Sequence edits in a nanobody designed against ribonuclease P protein

The target was the ribonuclease P protein component of Vibrio vulnificus.

Target sequence: MNTYAFNRELRLLTPEHYQNVFQQAHRAGSPHFTIIARNNNLSHPRLGLAVPKKQIKTAVGRNRFKRLARESFRNTQHQLPNKDFVVIAKKSAQDLSNEELFKLFDKLWHRLSRPSRG

Starting nanobody sequence (numbered sequentially, not by an antibody scheme): EVQLVESGGGLVQPGGSLTLSCAASGFTLDSPVDAWYRQAPGKKRELVAGISSGGSTEYMDSVKGRFTISRDNAKNSVYLQMNSLRAEDTAVYYCARLDIFEELGIPFLHWGQGTLVTVSS

Predicted starting complex, target first:
Amino acid sequence: MNTYAFNRELRLLTPEHYQNVFQQAHRAGSPHFTIIARNNNLSHPRLGLAVPKKQIKTAVGRNRFKRLARESFRNTQHQLPNKDFVVIAKKSAQDLSNEELFKLFDKLWHRLSRPSRG
Amino acid sequence: EVQLVESGGGLVQPGGSLTLSCAASGFTLDSPVDAWYRQAPGKKRELVAGISSGGSTEYMDSVKGRFTISRDNAKNSVYLQMNSLRAEDTAVYYCARLDIFEELGIPFLHWGQGTLVTVSS
Repeated sequence: MNTYAFNRELRLLTPEHYQNVFQQAHRAGSPHFTIIARNNNLSHPRLGLAVPKKQIKTAVGRNRFKRLARESFRNTQHQLPNKDFVVIAKKSAQDLSNEELFKLFDKLWHRLSRPSRG
Repeated sequence: EVQLVESGGGLVQPGGSLTLSCAASGFTLDSPVDAWYRQAPGKKRELVAGISSGGSTEYMDSVKGRFTISRDNAKNSVYLQMNSLRAEDTAVYYCARLDIFEELGIPFLHWGQGTLVTVSS
């Protein structure tokens, strides 16, 4: 059962959406993947995924990482700031269990959710 | 080597239909987004439609309800179904596929050579 849907509006859908994030991204990194983020002008966060073949060579591995990333984002979406996020996988992400990946996602989401002091 | 090859362009009367195809080679099925762009004479290239790896789509306002982007992962191909064509749709149509270089985090957009669509009586 899915408590929080991953609707079309929560996704980066165009090349420009992705390119815009990279231009002025804040980064939260780990040995296993990086999340970059940029403020958007929406009332909700959005997610994009980059799982390069050179990093995770099997389709099964890439699909697993994508599924886990989407699940983590979907379940966290109401605590996330109004930013566009891109998750960029590294080779060693394959070596982590689902539970280890979810804990790491939660840590990085938290680092990118800190409010700015105004 | 990475290649995108468009086909299906041609001359069509107003109200007609065309299907554009884009065959990709040298890419994985896991590209974050594929898109169609077009460039009319004397104008800037503009996004027509995009489709994410999860299948969600986006369209420019003037083509919504008339054009449909789709992808066939088994054939590593992207399509643009164009219905109810108008003279204003006349343009060279380009397929594009986003790649992101892993360690540098640099986005790179691959382009096809384009296919001409002419809507004229």

All structures and effects on binding described here came from a structure prediction model, and none from a laboratory experiment.

The first mutant carried V33R, at a CDR1 valine that lay against target T14, P15 and Y18. It was predicted to bind far worse, and the starting design remained the parent sequence. The model could not place the mutant on the target reliably. A long, charged arginine probably did not fit a largely nonpolar spot that had held a small valine.

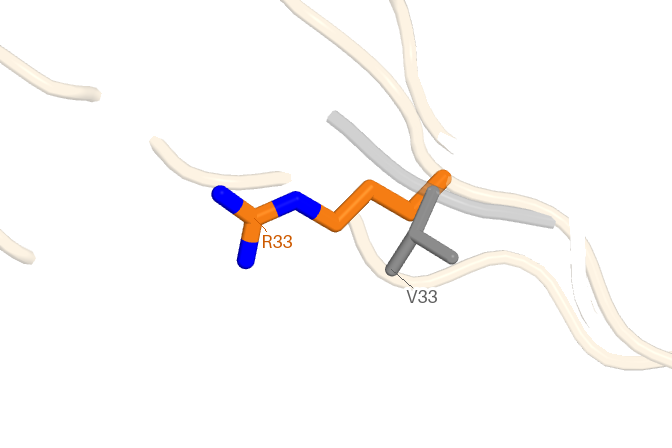
Close-up of V33R with the old binder laid onto the new pose, the old side chain gray and the new one orange; target residues, blue in other views, are out of range here. Dashes in these pictures mark polar contacts in a single prediction; a bond that most other predictions lack is treated as absent in the text.

E103A and G105W were made together in CDR3, where E103 had no consistent target contact and G105 only grazed target F22 and R27. This mutant was far less likely to bind, by the model, and was discarded. No dependable binding geometry emerged. Tryptophan may have been too bulky for the loop at position 105, although an effect of losing the glutamate could not be excluded.

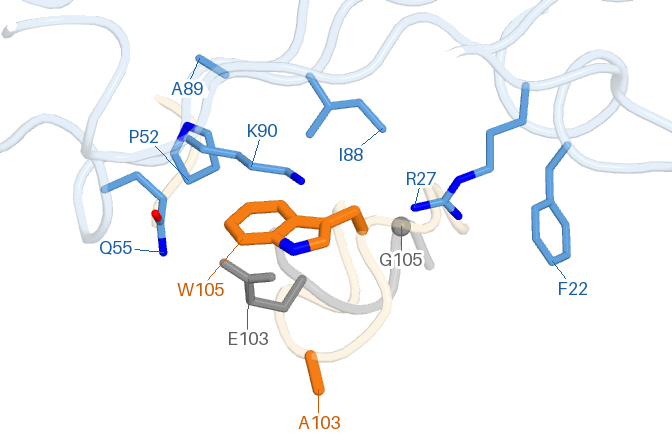
G105W and E103A, with target residues including F22, R27, Q55 and I88.

The next mutant combined T28W in CDR1 with S56W in CDR2. T28 had rested on target K53, and S56 had touched and hydrogen-bonded to target R11. The modelled interaction got stronger, and both edits entered the parent sequence. W28 made only glancing contact with target K53, whereas W56 lay against target R8 and R11. A broad aromatic ring pairs well with arginine side chains, which made W56 the likelier contributor, though neither edit was tested alone.

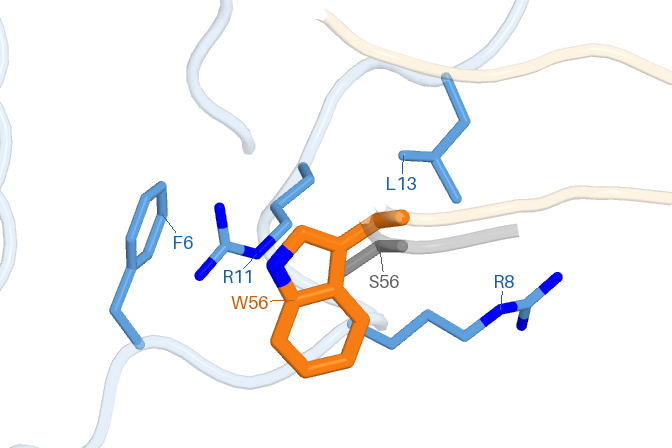
S56W, with target F6, R8, R11 and L13.

S52V replaced a CDR2 serine that scarcely reached target L13. Predicted binding was about the same, and the edit was not kept. The valine did pack against that leucine, and binder S53 gained a hydrogen bond to target K66, but binder D30 lost its salt bridge to target R62. The gains and losses may have cancelled.

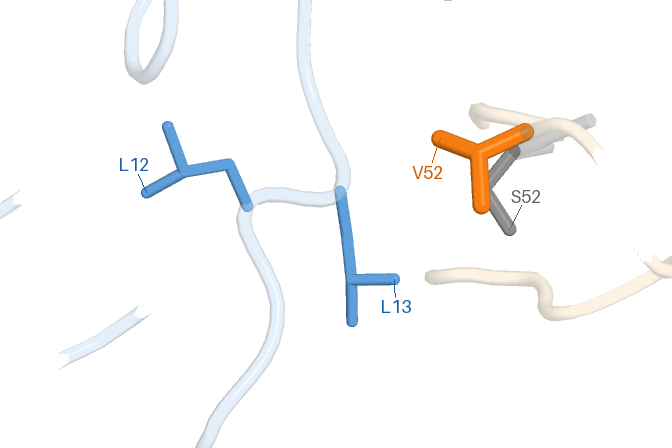
S52V beside target L12 and L13.

S52T changed the same serine at the edge of target L13. This mutant was predicted to bind slightly better and became the parent sequence. Threonine packed on the leucine as valine had. Since valine had brought no net benefit, the small advantage may have come from adding a methyl group while retaining a hydroxyl.

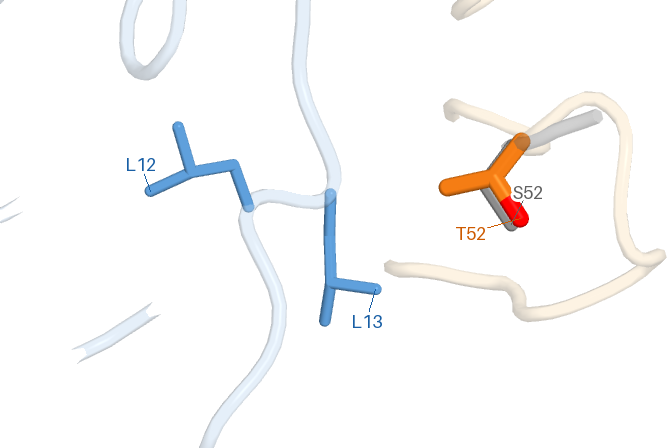
S52T beside target L12 and L13.

W28T, a return to the original residue, was paired with G105P. In the parent sequence, W28 lay on target K53 and G105 just brushed target F22. The modelled interaction strengthened, and both edits were carried forward. T28 still touched target K53, while P105 packed against target F22 and I88. New hydrogen bonds joined binder E102 to target Q55 and the backbone of binder L104 to target R27. Proline plausibly stiffened CDR3 while covering a hydrophobic patch, and tryptophan at position 28 appeared dispensable.

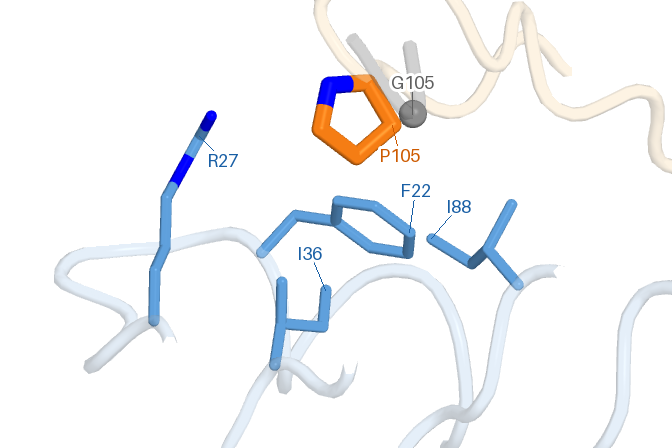
G105P, with target F22, R27, I36 and I88.

E102S and L104W altered two CDR3 residues. E102 had touched target P52 and Q55, hydrogen-bonding to the latter, and L104 had made the backbone hydrogen bond to target R27. Predicted binding hardly moved, so the parent sequence stood. S102 stayed against target Q55 and hydrogen-bonded to the backbone of target A89, but W104 found no lasting contact, and binder P105 came away from target F22. The mutant seemed to exchange contacts for others of similar worth.

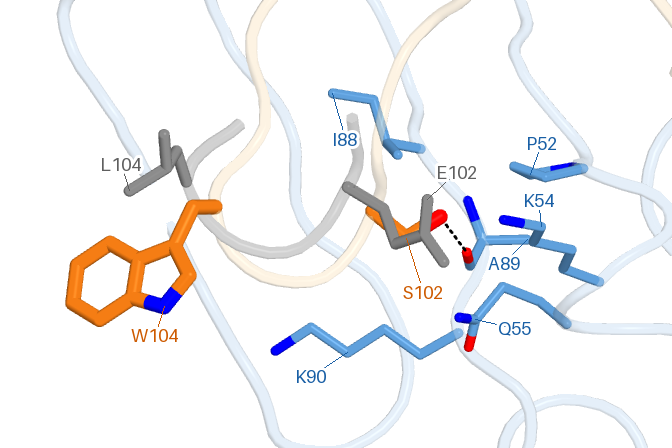
E102S and L104W, with target residues including P52, Q55 and A89.

W56E was combined with L109H in CDR3. W56 had covered target R8 and R11, and L109 had packed against target P15 and Q19. The modelled interaction got much weaker, and neither edit was retained. E56 formed a salt bridge with target R11 and touched target L13 but no longer reached R8, while H109 kept the leucine's partners. Binder Y37 also lost contact with target P15. The salt bridge was probably a poor substitute for the aromatic surface, though the histidine may have shared responsibility.

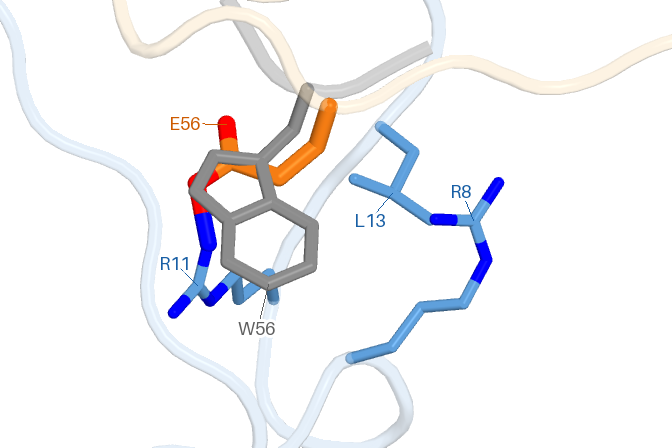
W56E, with target R8, R11 and L13.

T52S restored serine where threonine had packed on target L13. By the model, this mutant was slightly less likely to bind, and threonine stayed. The serine only skimmed target L12 and L13, and binder L104 lost its backbone hydrogen bond to target R27. The reversal supported a small contribution from the threonine's methyl group.

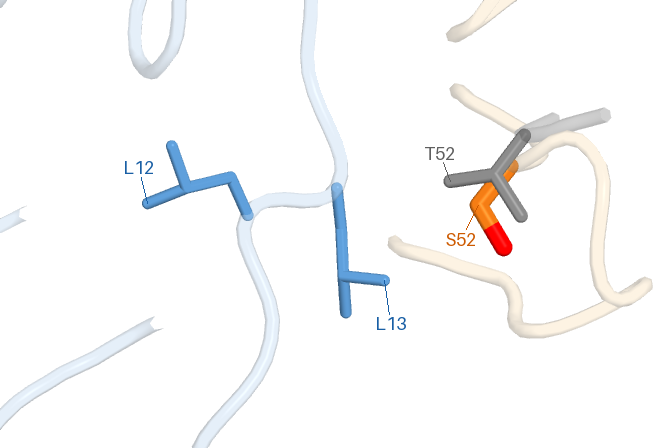
T52S beside target L12 and L13.

E102P replaced the glutamate that lay against target P52 and hydrogen-bonded to target Q55. The modelled interaction became slightly stronger, and the edit joined the parent sequence. Proline packed on both of those residues without the hydrogen bond. Because no contact was added, the benefit may have come from a more constrained CDR3 backbone.

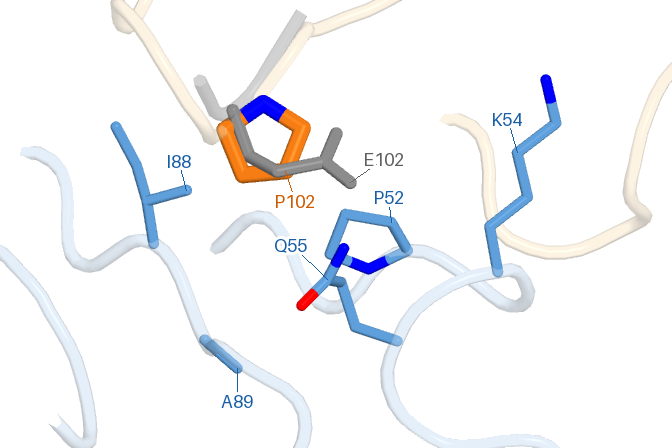
E102P, with target residues including P52, Q55 and I88.

Another mutant carried E58S and L109Q. E58, in CDR2, had formed a salt bridge with target R8 and touched target L13 and T14, while L109 had rested on target P15 and Q19. It was predicted to bind about as well as the parent sequence and was not adopted. Both new side chains made only marginal contact, but binder L98 reached target Q19 and binder P105 reached target I36. Either these gains compensated, or the lost contacts had contributed little.

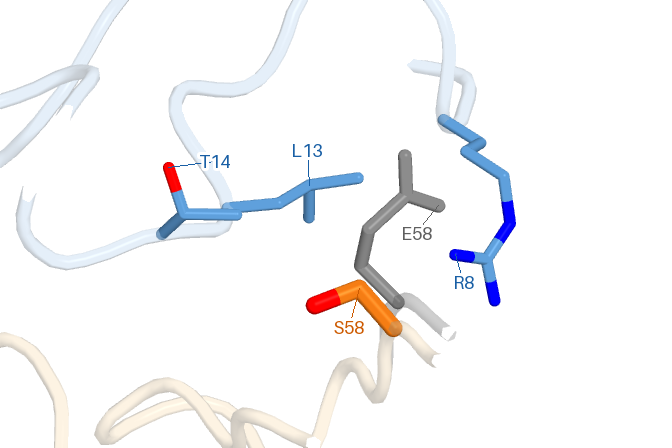
E58S, with target R8, L13 and T14.

W56S and P107F replaced the tryptophan on target R8 and R11 and a CDR3 proline on target Q19 and F22. The mutant was predicted to bind worse and was set aside. S56 made just a hydrogen bond to target R11. F107 reached target Y18, F22, A50 and V86, while binder I100 lost its contacts with the first two. The phenylalanine may thus have displaced existing packing, leaving little to offset the missing tryptophan.

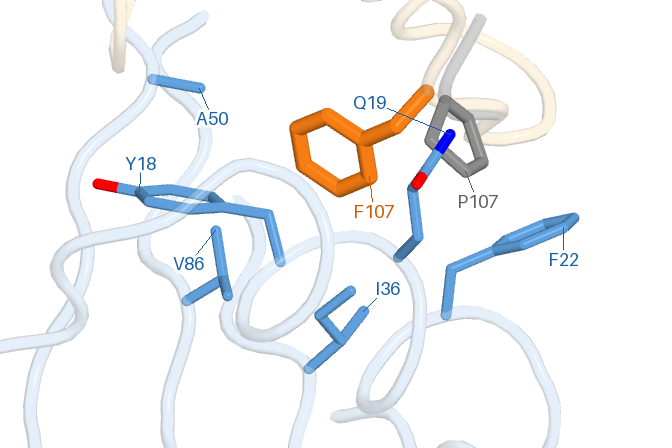
P107F, with target residues including Y18, F22, A50 and V86.

W56S was then paired with P32T, changing the same tryptophan and a CDR1 proline that sat against target Y18. The modelled interaction weakened, and the parent sequence was kept. T32 touched target Y18 and A50, and S56 again hydrogen-bonded to target R11. Binder D30 lost its salt bridge to target K66, and binder V33 left target Y18. Two poorer mutants sharing W56S suggested that the tryptophan mattered, without clearing either accompanying edit.

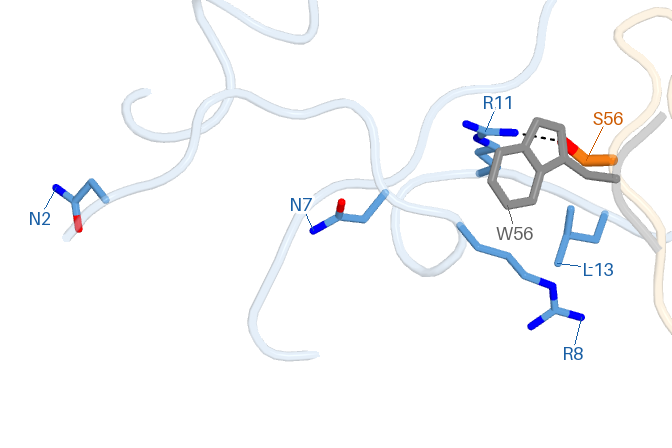
W56S, with target residues including R8, R11 and L13.

V33L and W56Y changed the valine on target T14, P15 and Y18 and the tryptophan on the two target arginines. The model rated this mutant far less likely to bind, and it was dropped. L33 kept the valine's partners and added target L13, while Y56 touched both arginines and hydrogen-bonded to target R11. These contacts did not explain so large a decline. However, binder framework residue Y37 lost its packing and hydrogen bond with target E16, so the larger leucine may have pushed the neighbouring surfaces apart.

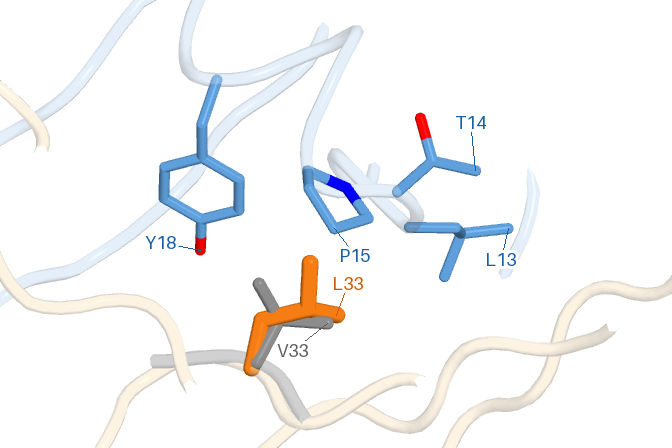
V33L, with target L13, T14, P15 and Y18.

E58D shortened the side chain that bridged to target R8, and P107I replaced the proline on target Q19 and F22. Together they left predicted binding essentially unchanged and were not carried forward. D58 preserved the salt bridge and the packing on target L13 and T14. I107 kept the proline's partners and added target Y18 as binder I100 lost it, which appeared to be an even trade.

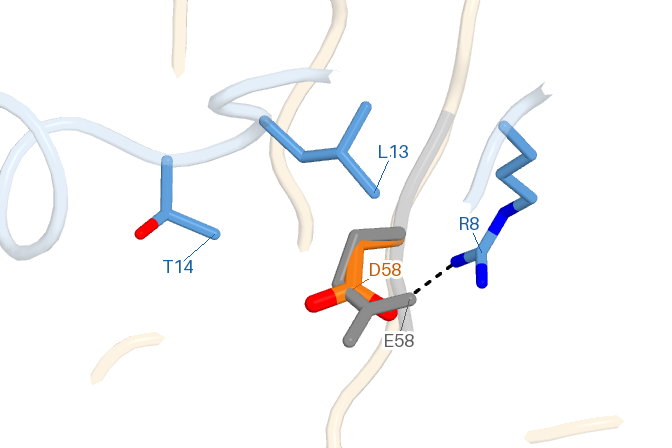
E58D, with target R8, L13 and T14.

P102I was made alone, at the proline lying against target P52 and Q55. The modelled interaction got weaker, so proline was retained. Isoleucine kept both contacts and reached target I88, but binder I100 lost that same partner, and binder D30 lost its salt bridge to target K66. As glutamate, and serine in a double mutant, had been tolerated here, the branched side chain may have crowded its neighbours or reshaped the loop.

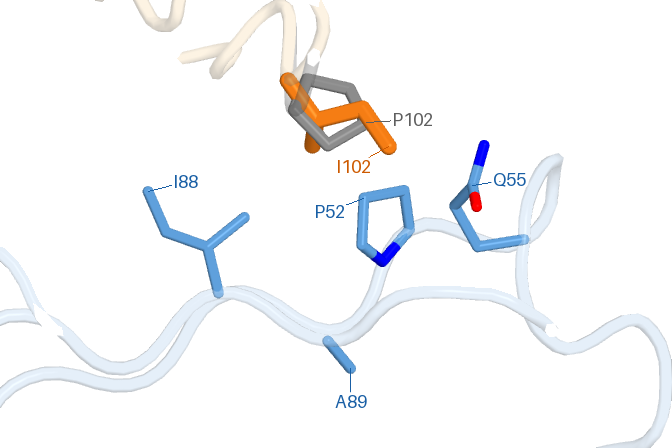
P102I, with target P52, Q55, I88 and A89.

E58A and P105G replaced the glutamate on target R8, L13 and T14 and the proline on target F22 and I88. This mutant was less likely to bind, by the model, and was not kept. A58 touched only target L13, G105 hardly met target F22 and R27, and binder I100 lost target I88. Given the earlier tolerance of serine at position 58, loss of the proline's packing and rigidity was the likelier cause.

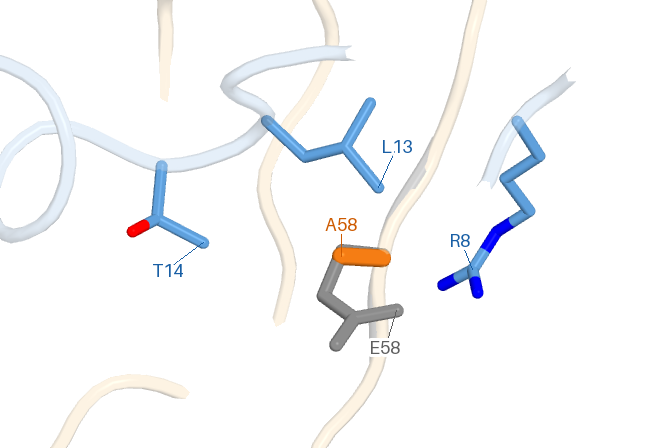
E58A, made alongside P105G, with target R8, L13 and T14.

E58A was also combined with P107Y, altering the same glutamate and the proline on target Q19 and F22. Predicted binding was level with that of the parent sequence, which stayed in place. A58 again touched only target L13, Y107 kept the proline's partners, and binder S53 gained a hydrogen bond to target K66. The tolerance of alanine here pointed further to P105G as the costly edit in the preceding mutant.

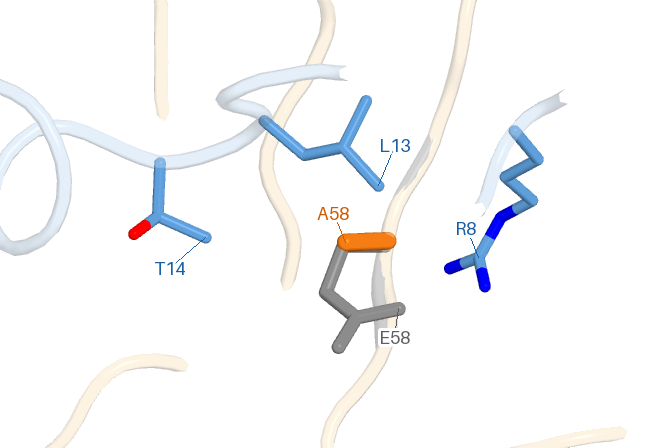
E58A, made alongside P107Y, with target R8, L13 and T14.

The best design overall carried S52T, S56W, E102P and G105P. It was predicted to bind far better than the starting nanobody, and its interface was modelled with confidence.

Final sequence: EVQLVESGGGLVQPGGSLTLSCAASGFTLDSPVDAWYRQAPGKKRELVAGITSGGWTEYMDSVKGRFTISRDNAKNSVYLQMNSLRAEDTAVYYCARLDIFPELPIPFLHWGQGTLVTVSS

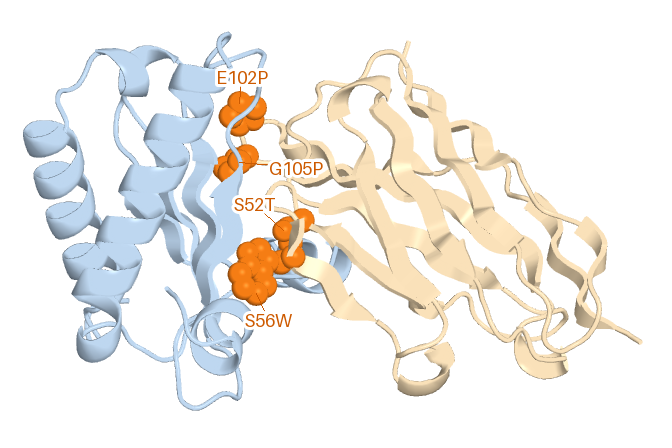
The whole final complex, with the target pale blue, the binder pale orange and the side chains that differ from the start as orange spheres.

Taken together, the predictions favored a binder that covered target P15, Y18 and F22 with closely fitting nonpolar side chains, supplied by P32, V33, A35, L98, I100, P107 and L109. Around these, binder D30 paired with target R62 and K66, and binder Y37 hydrogen-bonded to target E16, although neither position was edited. In CDR2, the predictions favored tryptophan at position 56 against target R8 and R11 and, slightly, threonine at 52 against target L13. In CDR3, they favored proline at 105 against target F22 and I88 and, slightly, proline at 102 beside target P52 and Q55. The preferences at 56 and 105 were inferred from double mutants only.

Binder positions 58 and 107 accepted several side chains, and the salt bridge to target R8 appeared optional. The predictions argued against residues larger than valine at 33, replacement of the tryptophan at 56, isoleucine at 102, and glycine or tryptophan at 105. They also gave no support to larger side chains that gained their contacts at the expense of a neighbour such as binder I100.